The target is the cell division protein ZapA from Flavobacteriia.

Target sequence: MSSLKVKVNIAGRQYPLSINADEEEAVRNAGKEINTLIKEFEERYAVTDKQDALSMVALQMASKYHLLKQSGTGSDNELNEKLGKLTDLIERELNN

Starting binder sequence: MSKAEELKASIAKLKAMAEQAERLLERLSKKKGSTEISKRLKDELMYLYFQIKISLEKAEEELKKEQ

Here is the predicted structure of the unmutated complex.
Amino acid sequence: MSSLKVKVNIAGRQYPLSINADEEEAVRNAGKEINTLIKEFEERYAVTDKQDALSMVALQMASKYHLLKQSGTGSDNELNEKLGKLTDLIERELNN
Amino acid sequence: MSKAEELKASIAKLKAMAEQAERLLERLSKKKGSTEISKRLKDELMYLYFQIKISLEKAEEELKKEQ
Repeated sequence: MSSLKVKVNIAGRQYPLSINADEEEAVRNAGKEINTLIKEFEERYAVTDKQDALSMVALQMASKYHLLKQSGTGSDNELNEKLGKLTDLIERELNN
Repeated sequence: MSKAEELKASIAKLKAMAEQAERLLERLSKKKGSTEISKRLKDELMYLYFQIKISLEKAEEELKKEQ
């Protein structure tokens, strides 16, 4: 059982981690994926607050983990229902 | 319906939802005079848009396995 100290760059900051040697490649790839998603949220989705961008990245990765643990796809109807309700609220805000 | 046909239908629905969310996000970012309510609604819409995109990615990956 061996432990490695690695530095992962996230959003321009270095984070020292102590991890198992067999996890090193996965951790490095996760850091790269996080940085890619940050750019996507900032560039494609008009997210300008860095805390908001990081929170959305964390949620995306956590949601992906939970979806991968589940075998169902019934969430499409739930997502559509939530979008309809949110659309109504936003339309009211935009028209005031 | 086959699994592939079900996945294609889900992908089309998810794409339509993503486009709707994108249009709403664009309209919210053009609104002058940000309020706490409009900021919270933008945050909630981003959260939901993100979930839609994840579901779309998953459905597209599953369709590739069926082909």

All structures and effects on binding described here were computed, not measured.

Trial 1 changed the binder's Ser10 to Asn, Ile37 to Arg, Leu41 to Lys and Phe50 to Gln. On the target, Ser10 had hydrogen-bonded to Asp76, Ile37 had touched Glu93, Leu41 had met Leu89, Ile90 and Glu93, and Phe50 had lain against Phe41, Met56, Leu59 and Gln60. The set was predicted to be deleterious, and the starting design remained the incumbent. No reliable pose emerged, possibly because polar groups had replaced hydrophobic packing.

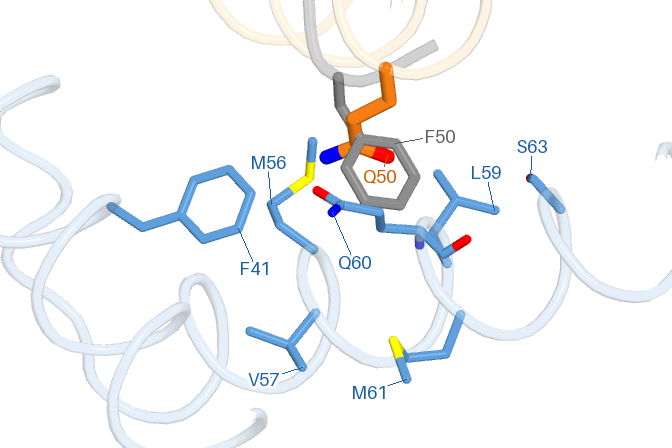
Phe50 to Gln near the target's Phe41, Met56, Leu59 and Gln60, with the old side chain gray, the new one orange and target residues blue. These views use one predicted model apiece and draw its polar contacts as dashes; the text goes by what most predictions agree on, which may be fewer bonds.

Trial 2 substituted Leu14 to Phe, Gln20 to His, Lys42 to His and Tyr47 to Thr. Leu14 had touched the target's Asp76, Gln20 its Leu83 and Thr87, and Tyr47 its Leu59, while Lys42 had no steady partner. The modelled interface improved, making this the incumbent. Phe14 spread across the target's Ser75, Asp76 and Leu79, His20 kept the old contacts, and the binder's Lys13 gained a salt bridge to Asp76. The pose shifted, leaving Thr47 grazing the target's Lys64 and Leu68, and no single substitution could be credited.

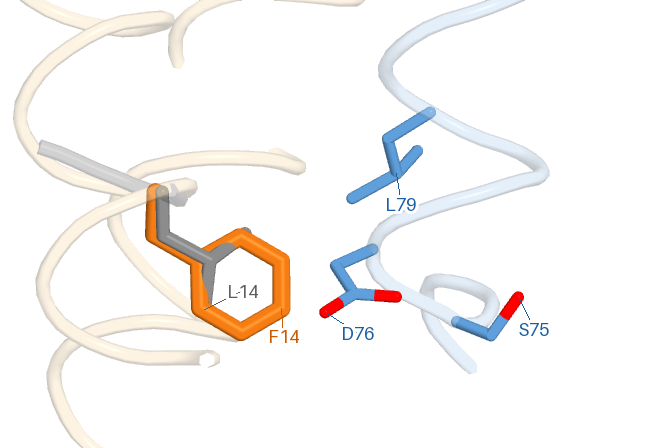
Leu14 to Phe beside the target's Ser75, Asp76 and Leu79, with the old binder laid onto the new pose.

Trial 3 tried Leu25 to Phe, Leu41 to Val, Tyr49 to Asp and Ile52 to Val. Leu25 had brushed the target's Asn29, Leu41 had packed against its Leu89, Ile90 and Glu93, Tyr49 against Ala26, and Ile52 against Leu79. Predicted binding was far weaker, and the binder could not be placed with confidence. Shorter side chains may have hollowed out the hydrophobic face.

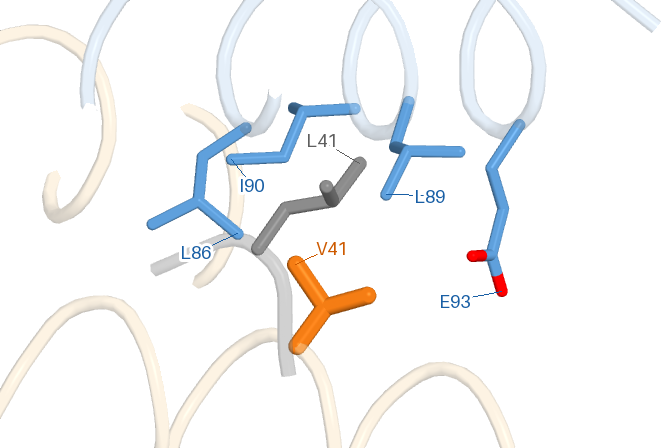
Leu41 to Val beside the target's Leu86, Leu89, Ile90 and Glu93.

Trial 4 paired Phe14 to Ser with Arg27 to His. Phe14 had covered the target's Ser75, Asp76 and Leu79, and Arg27 had formed a salt bridge with its Glu91 while touching Leu94. The result was a predicted loss. Both new residues made only glancing contact, and the binder's Lys13 lost its salt bridge, so the interface had probably thinned at both sites.

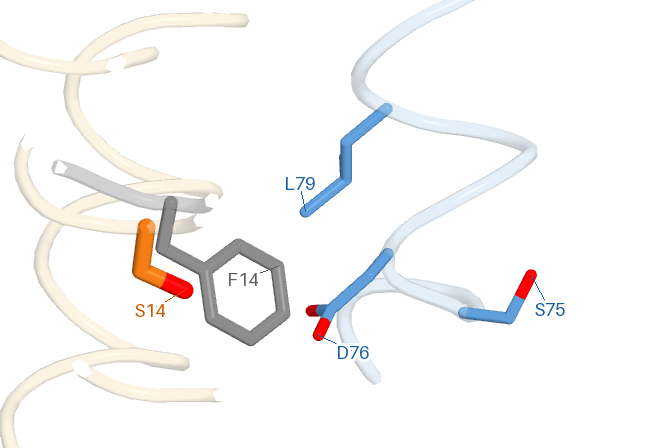
Phe14 to Ser beside the target's Ser75, Asp76 and Leu79.

Trial 5 changed only Arg27 to Asp, at the same contact with the target's Glu91 and Leu94. This was predicted to be neutral and was not kept. Asp27 merely grazed Leu94, so the salt bridge appeared dispensable, making Ser14 the likelier cause of the preceding loss.

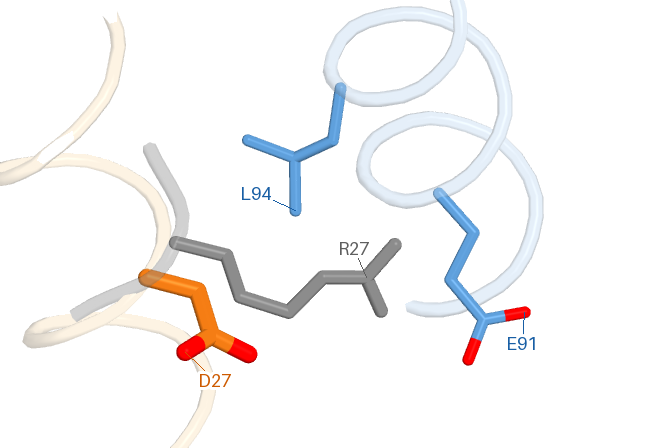
Arg27 to Asp near the target's Glu91 and Leu94.

Trial 6 substituted Ser10 to Arg, where the serine had hydrogen-bonded to the target's Asp76. The modelled interface deteriorated. Arg10 formed a salt bridge with Asp76, but the binder's Lys13 lost its own, and Phe14 left the target's Ser75. The long side chain seemed to displace useful neighbours.

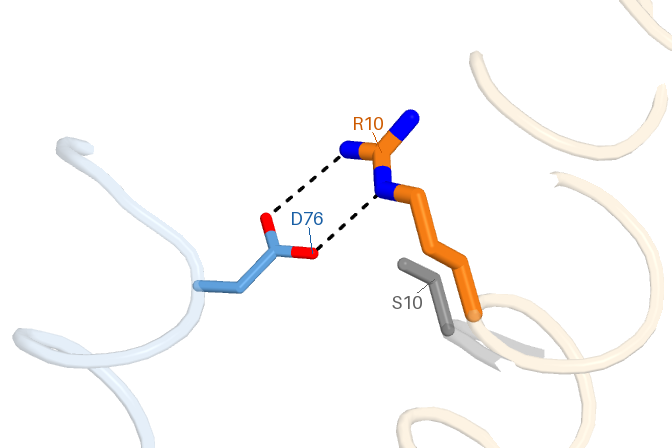
Ser10 to Arg beside the target's Asp76.

Trial 7 changed Phe50 to Met. Since the pose shift, the ring had only skimmed the target's Glu33 and Leu68. The variant was predicted to bind more tightly and became the incumbent. Met50 settled against the target's Lys64, Tyr65 and Leu68, probably because a flexible nonpolar chain could follow that surface more closely.

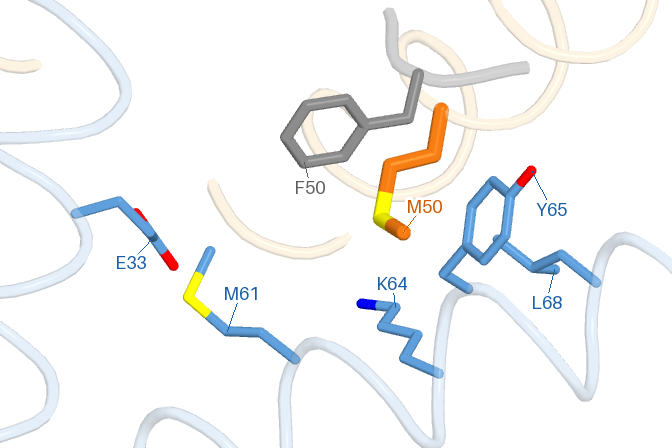
Phe50 to Met among the target's Glu33, Met61, Lys64, Tyr65 and Leu68.

Trial 8 reverted Phe14 to Leu, where the ring had rested on the target's Ser75 and Asp76. Predicted binding was essentially unchanged, and Phe14 stayed. Leu14 touched only Asp76, and the binder's Lys13 and Met17 no longer packed there, yet a sizeable hydrophobic residue apparently sufficed.

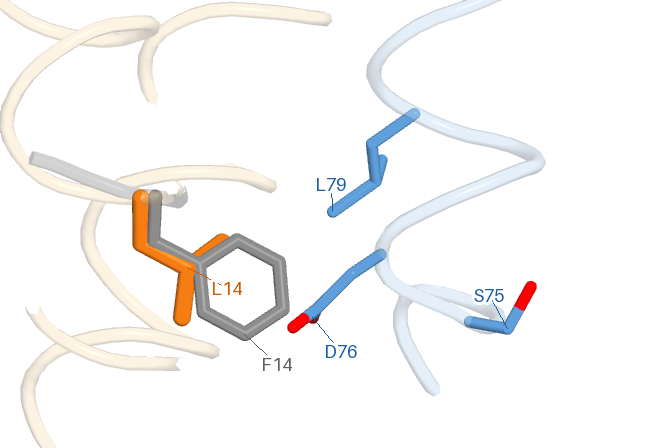
Phe14 to Leu beside the target's Ser75, Asp76 and Leu79.

Trial 9 tested Ser10 to Tyr at the hydrogen bond to the target's Asp76. The variant was predicted to bind more weakly. Tyr10 packed against Asp76 without that bond, and although the binder's Leu48 and Gln51 reached the target's Leu79, Phe14 again lost Ser75. Bulk seemed a poor fit here.

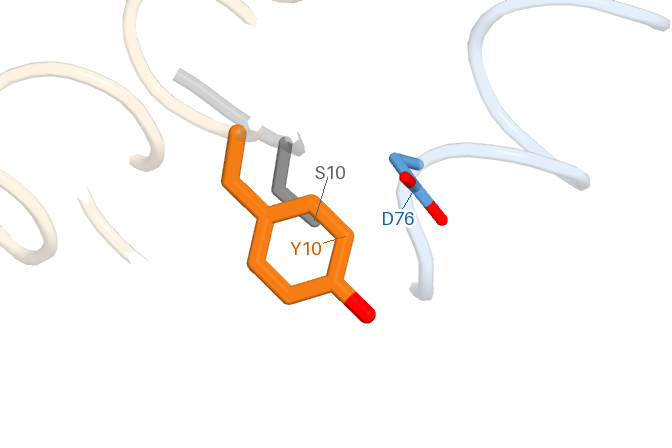
Ser10 to Tyr beside the target's Asp76.

Trial 10 combined Lys31 to His with Leu41 to Met. Lys31 had touched the target's Leu94 and formed a salt bridge with its Glu93, while Leu41 had met Leu89, Ile90 and Glu93. The pair was predicted to be neutral, so the incumbent stood. His31 retained only Leu94, but Met41 preserved the leucine's contacts, suggesting that this packing mattered more than the salt bridge.

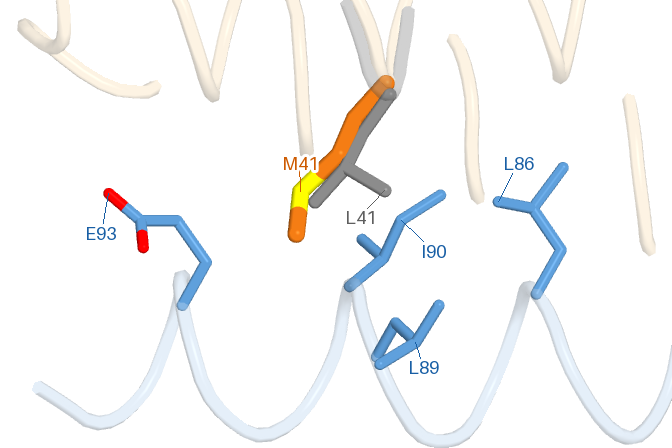
Leu41 to Met beside the target's Leu86, Leu89, Ile90 and Glu93.

Trial 11 made Ser10 to Gly and Ile54 to Phe. Ser10 had bonded to the target's Asp76, and Ile54 had lain against its Tyr65, Leu68 and Thr73. A predicted loss followed. Gly10 had no steady partner, Phe54 traded Tyr65 and Leu68 for Lys69, and the binder's Thr47 and Met50 each lost packing. Either substitution could have been responsible.

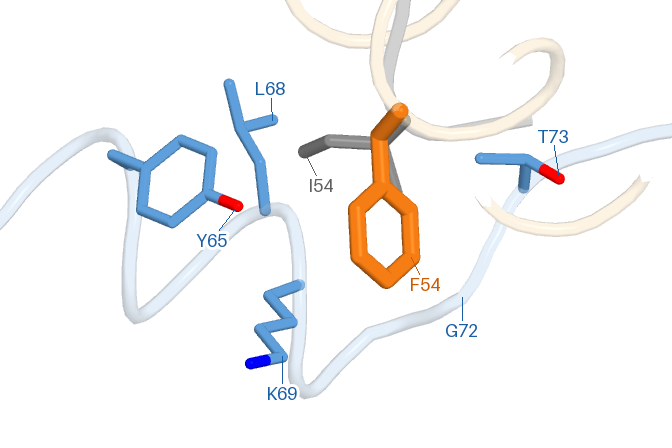
Ile54 to Phe among the target's Tyr65, Leu68, Lys69 and Thr73.

Trial 12 changed Phe14 to Arg and Met50 to Asp. Phe14 had covered the target's Ser75 and Asp76, and Met50 its Lys64, Tyr65 and Leu68. The modelled interface deteriorated sharply. Arg14 made a salt bridge with Asp76, but the pose shifted, Asp50 lost contact, and the binder's Thr47 and Gln51 left Leu68. A short charged group probably suited that nonpolar patch badly.

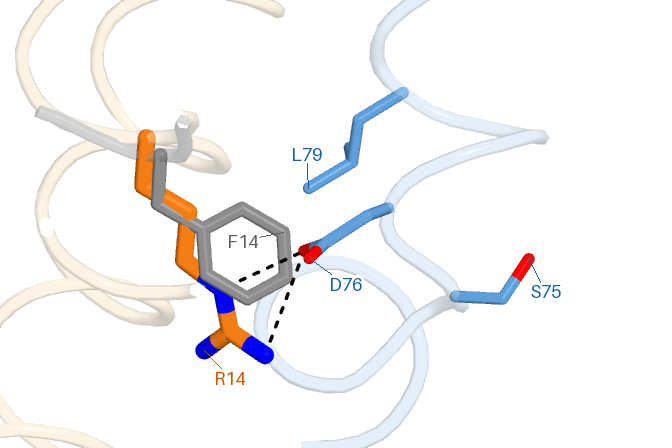
Phe14 to Arg beside the target's Ser75, Asp76 and Leu79.

Trial 13 introduced Ser38 to Leu and Lys58 to Glu. Ser38 had touched the target's Glu93, and Lys58 had brushed its Lys69 and Gly72. The pair was predicted to be beneficial and was carried forward. Leu38 kept the Glu93 contact, though the binder's Thr35 lost its hydrogen bond there, and Glu58 formed a salt bridge with Lys69. Turning repulsion into attraction plausibly helped, but neither substitution was tested alone.

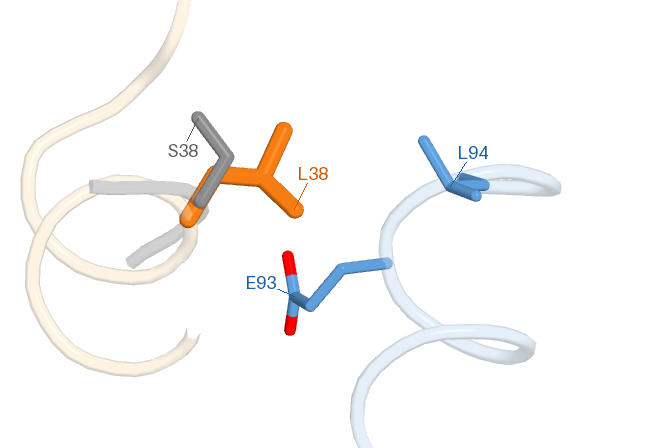
Ser38 to Leu beside the target's Glu93 and Leu94.

Trial 14 substituted Glu19 to Lys and Ile37 to Thr. Glu19 had lacked a steady partner, and Ile37 had rested on the target's Glu93. Predicted binding was stronger, giving a new incumbent. Lys19 hydrogen-bonded to the backbone of the target's Asp22, while Thr37 stayed on Glu93. Both may have suited their acidic surroundings better.

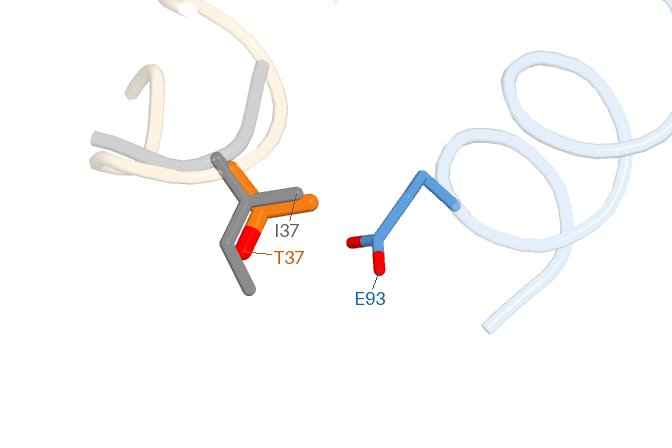
Ile37 to Thr beside the target's Glu93.

Trial 15 tried Glu22 to Asp with Met50 to Lys. Glu22 had packed against the target's Glu25 and Ala26 and made a backbone hydrogen bond with its Asn29, while Met50 had met Lys64, Tyr65 and Leu68. The predicted loss was large. Asp22 lost contact, Lys50 only grazed Leu68, and the binder's Lys19 lost its hydrogen bond. Shorter reach at one site and like charge near the target's Lys64 at the other may both have contributed.

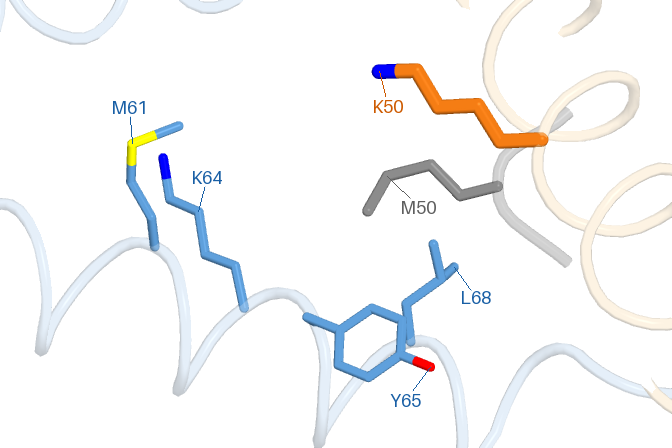
Met50 to Lys among the target's Met61, Lys64, Tyr65 and Leu68.

Trial 16 changed Glu26 to Arg and Met50 to Tyr. Glu26 had sat near the target's like-charged Glu25, and Met50 against its Lys64, Tyr65 and Leu68. Predicted binding held about level, and neither was kept. Arg26 packed against the target's Glu25 and Arg28 but faced the positive charges of Arg28 and Lys32. Tyr50 touched Lys64 and hydrogen-bonded to the target's Glu33, which the binder's His42 released. Gains and losses may have cancelled.

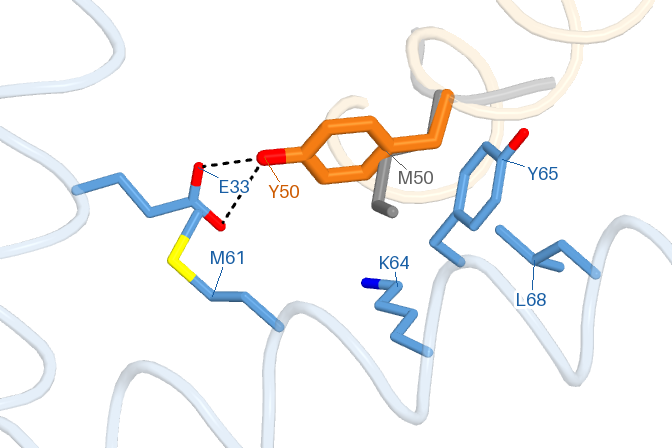
Met50 to Tyr among the target's Glu33, Met61, Lys64, Tyr65 and Leu68.

Trial 17 made Met50 to Gln alone, against the same Lys64, Tyr65 and Leu68 of the target. It was predicted to be strongly deleterious. Gln50 kept Lys64 and Leu68 but lost Tyr65, and the binder's His42 and Arg27 lost contacts with the target's Glu33 and Leu94, respectively. Because glutamine resembles methionine in size, the likely cause was reduced nonpolar surface.

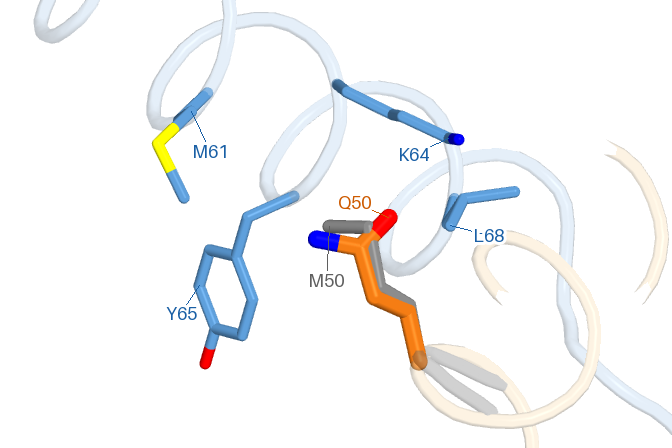
Met50 to Gln among the target's Met61, Lys64, Tyr65 and Leu68.

The best design came from trial 14 and carried the substitutions of trials 2, 7, 13 and 14. Its interface was confidently modelled, and its predicted binding was far stronger than at the start.

Final binder sequence: MSKAEELKASIAKFKAMAKHAERLLERLSKKKGSTETLKRLHDELMTLYMQIKISLEEAEEELKKEQ

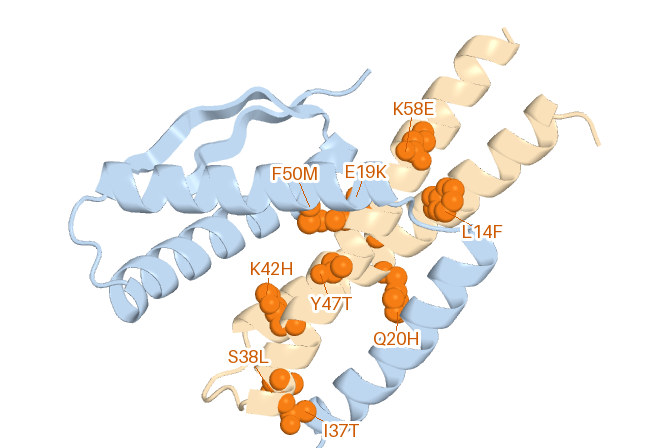
The whole final complex, with the target pale blue, the binder pale orange and side chains that differ from the start as orange spheres.

The predictions favored a hydrophobic binder face along the target's helix from Leu79 to Leu94, supplied by Met17, Leu24, Leu28, Leu41, Leu45, Leu48 and Ile52, though none was tested alone. They also favored nonpolar packing around the target's Tyr65 and Leu68, with Met at binder position 50 and Ile at 54. Near the target's Asp76, they favored a small hydrogen-bonding Ser at 10 and Phe or Leu at 14.

At the edges, the favored design placed Glu58 opposite the target's Lys69, Lys19 by its Asp22 and Glu22 against its Ala26, whereas salt bridges from binder positions 27 and 31 seemed optional. The predictions argued against bulk at 10, against Gln at 50 and, from combined substitutions only, against charge at 50 and shortening or charging the hydrophobic face.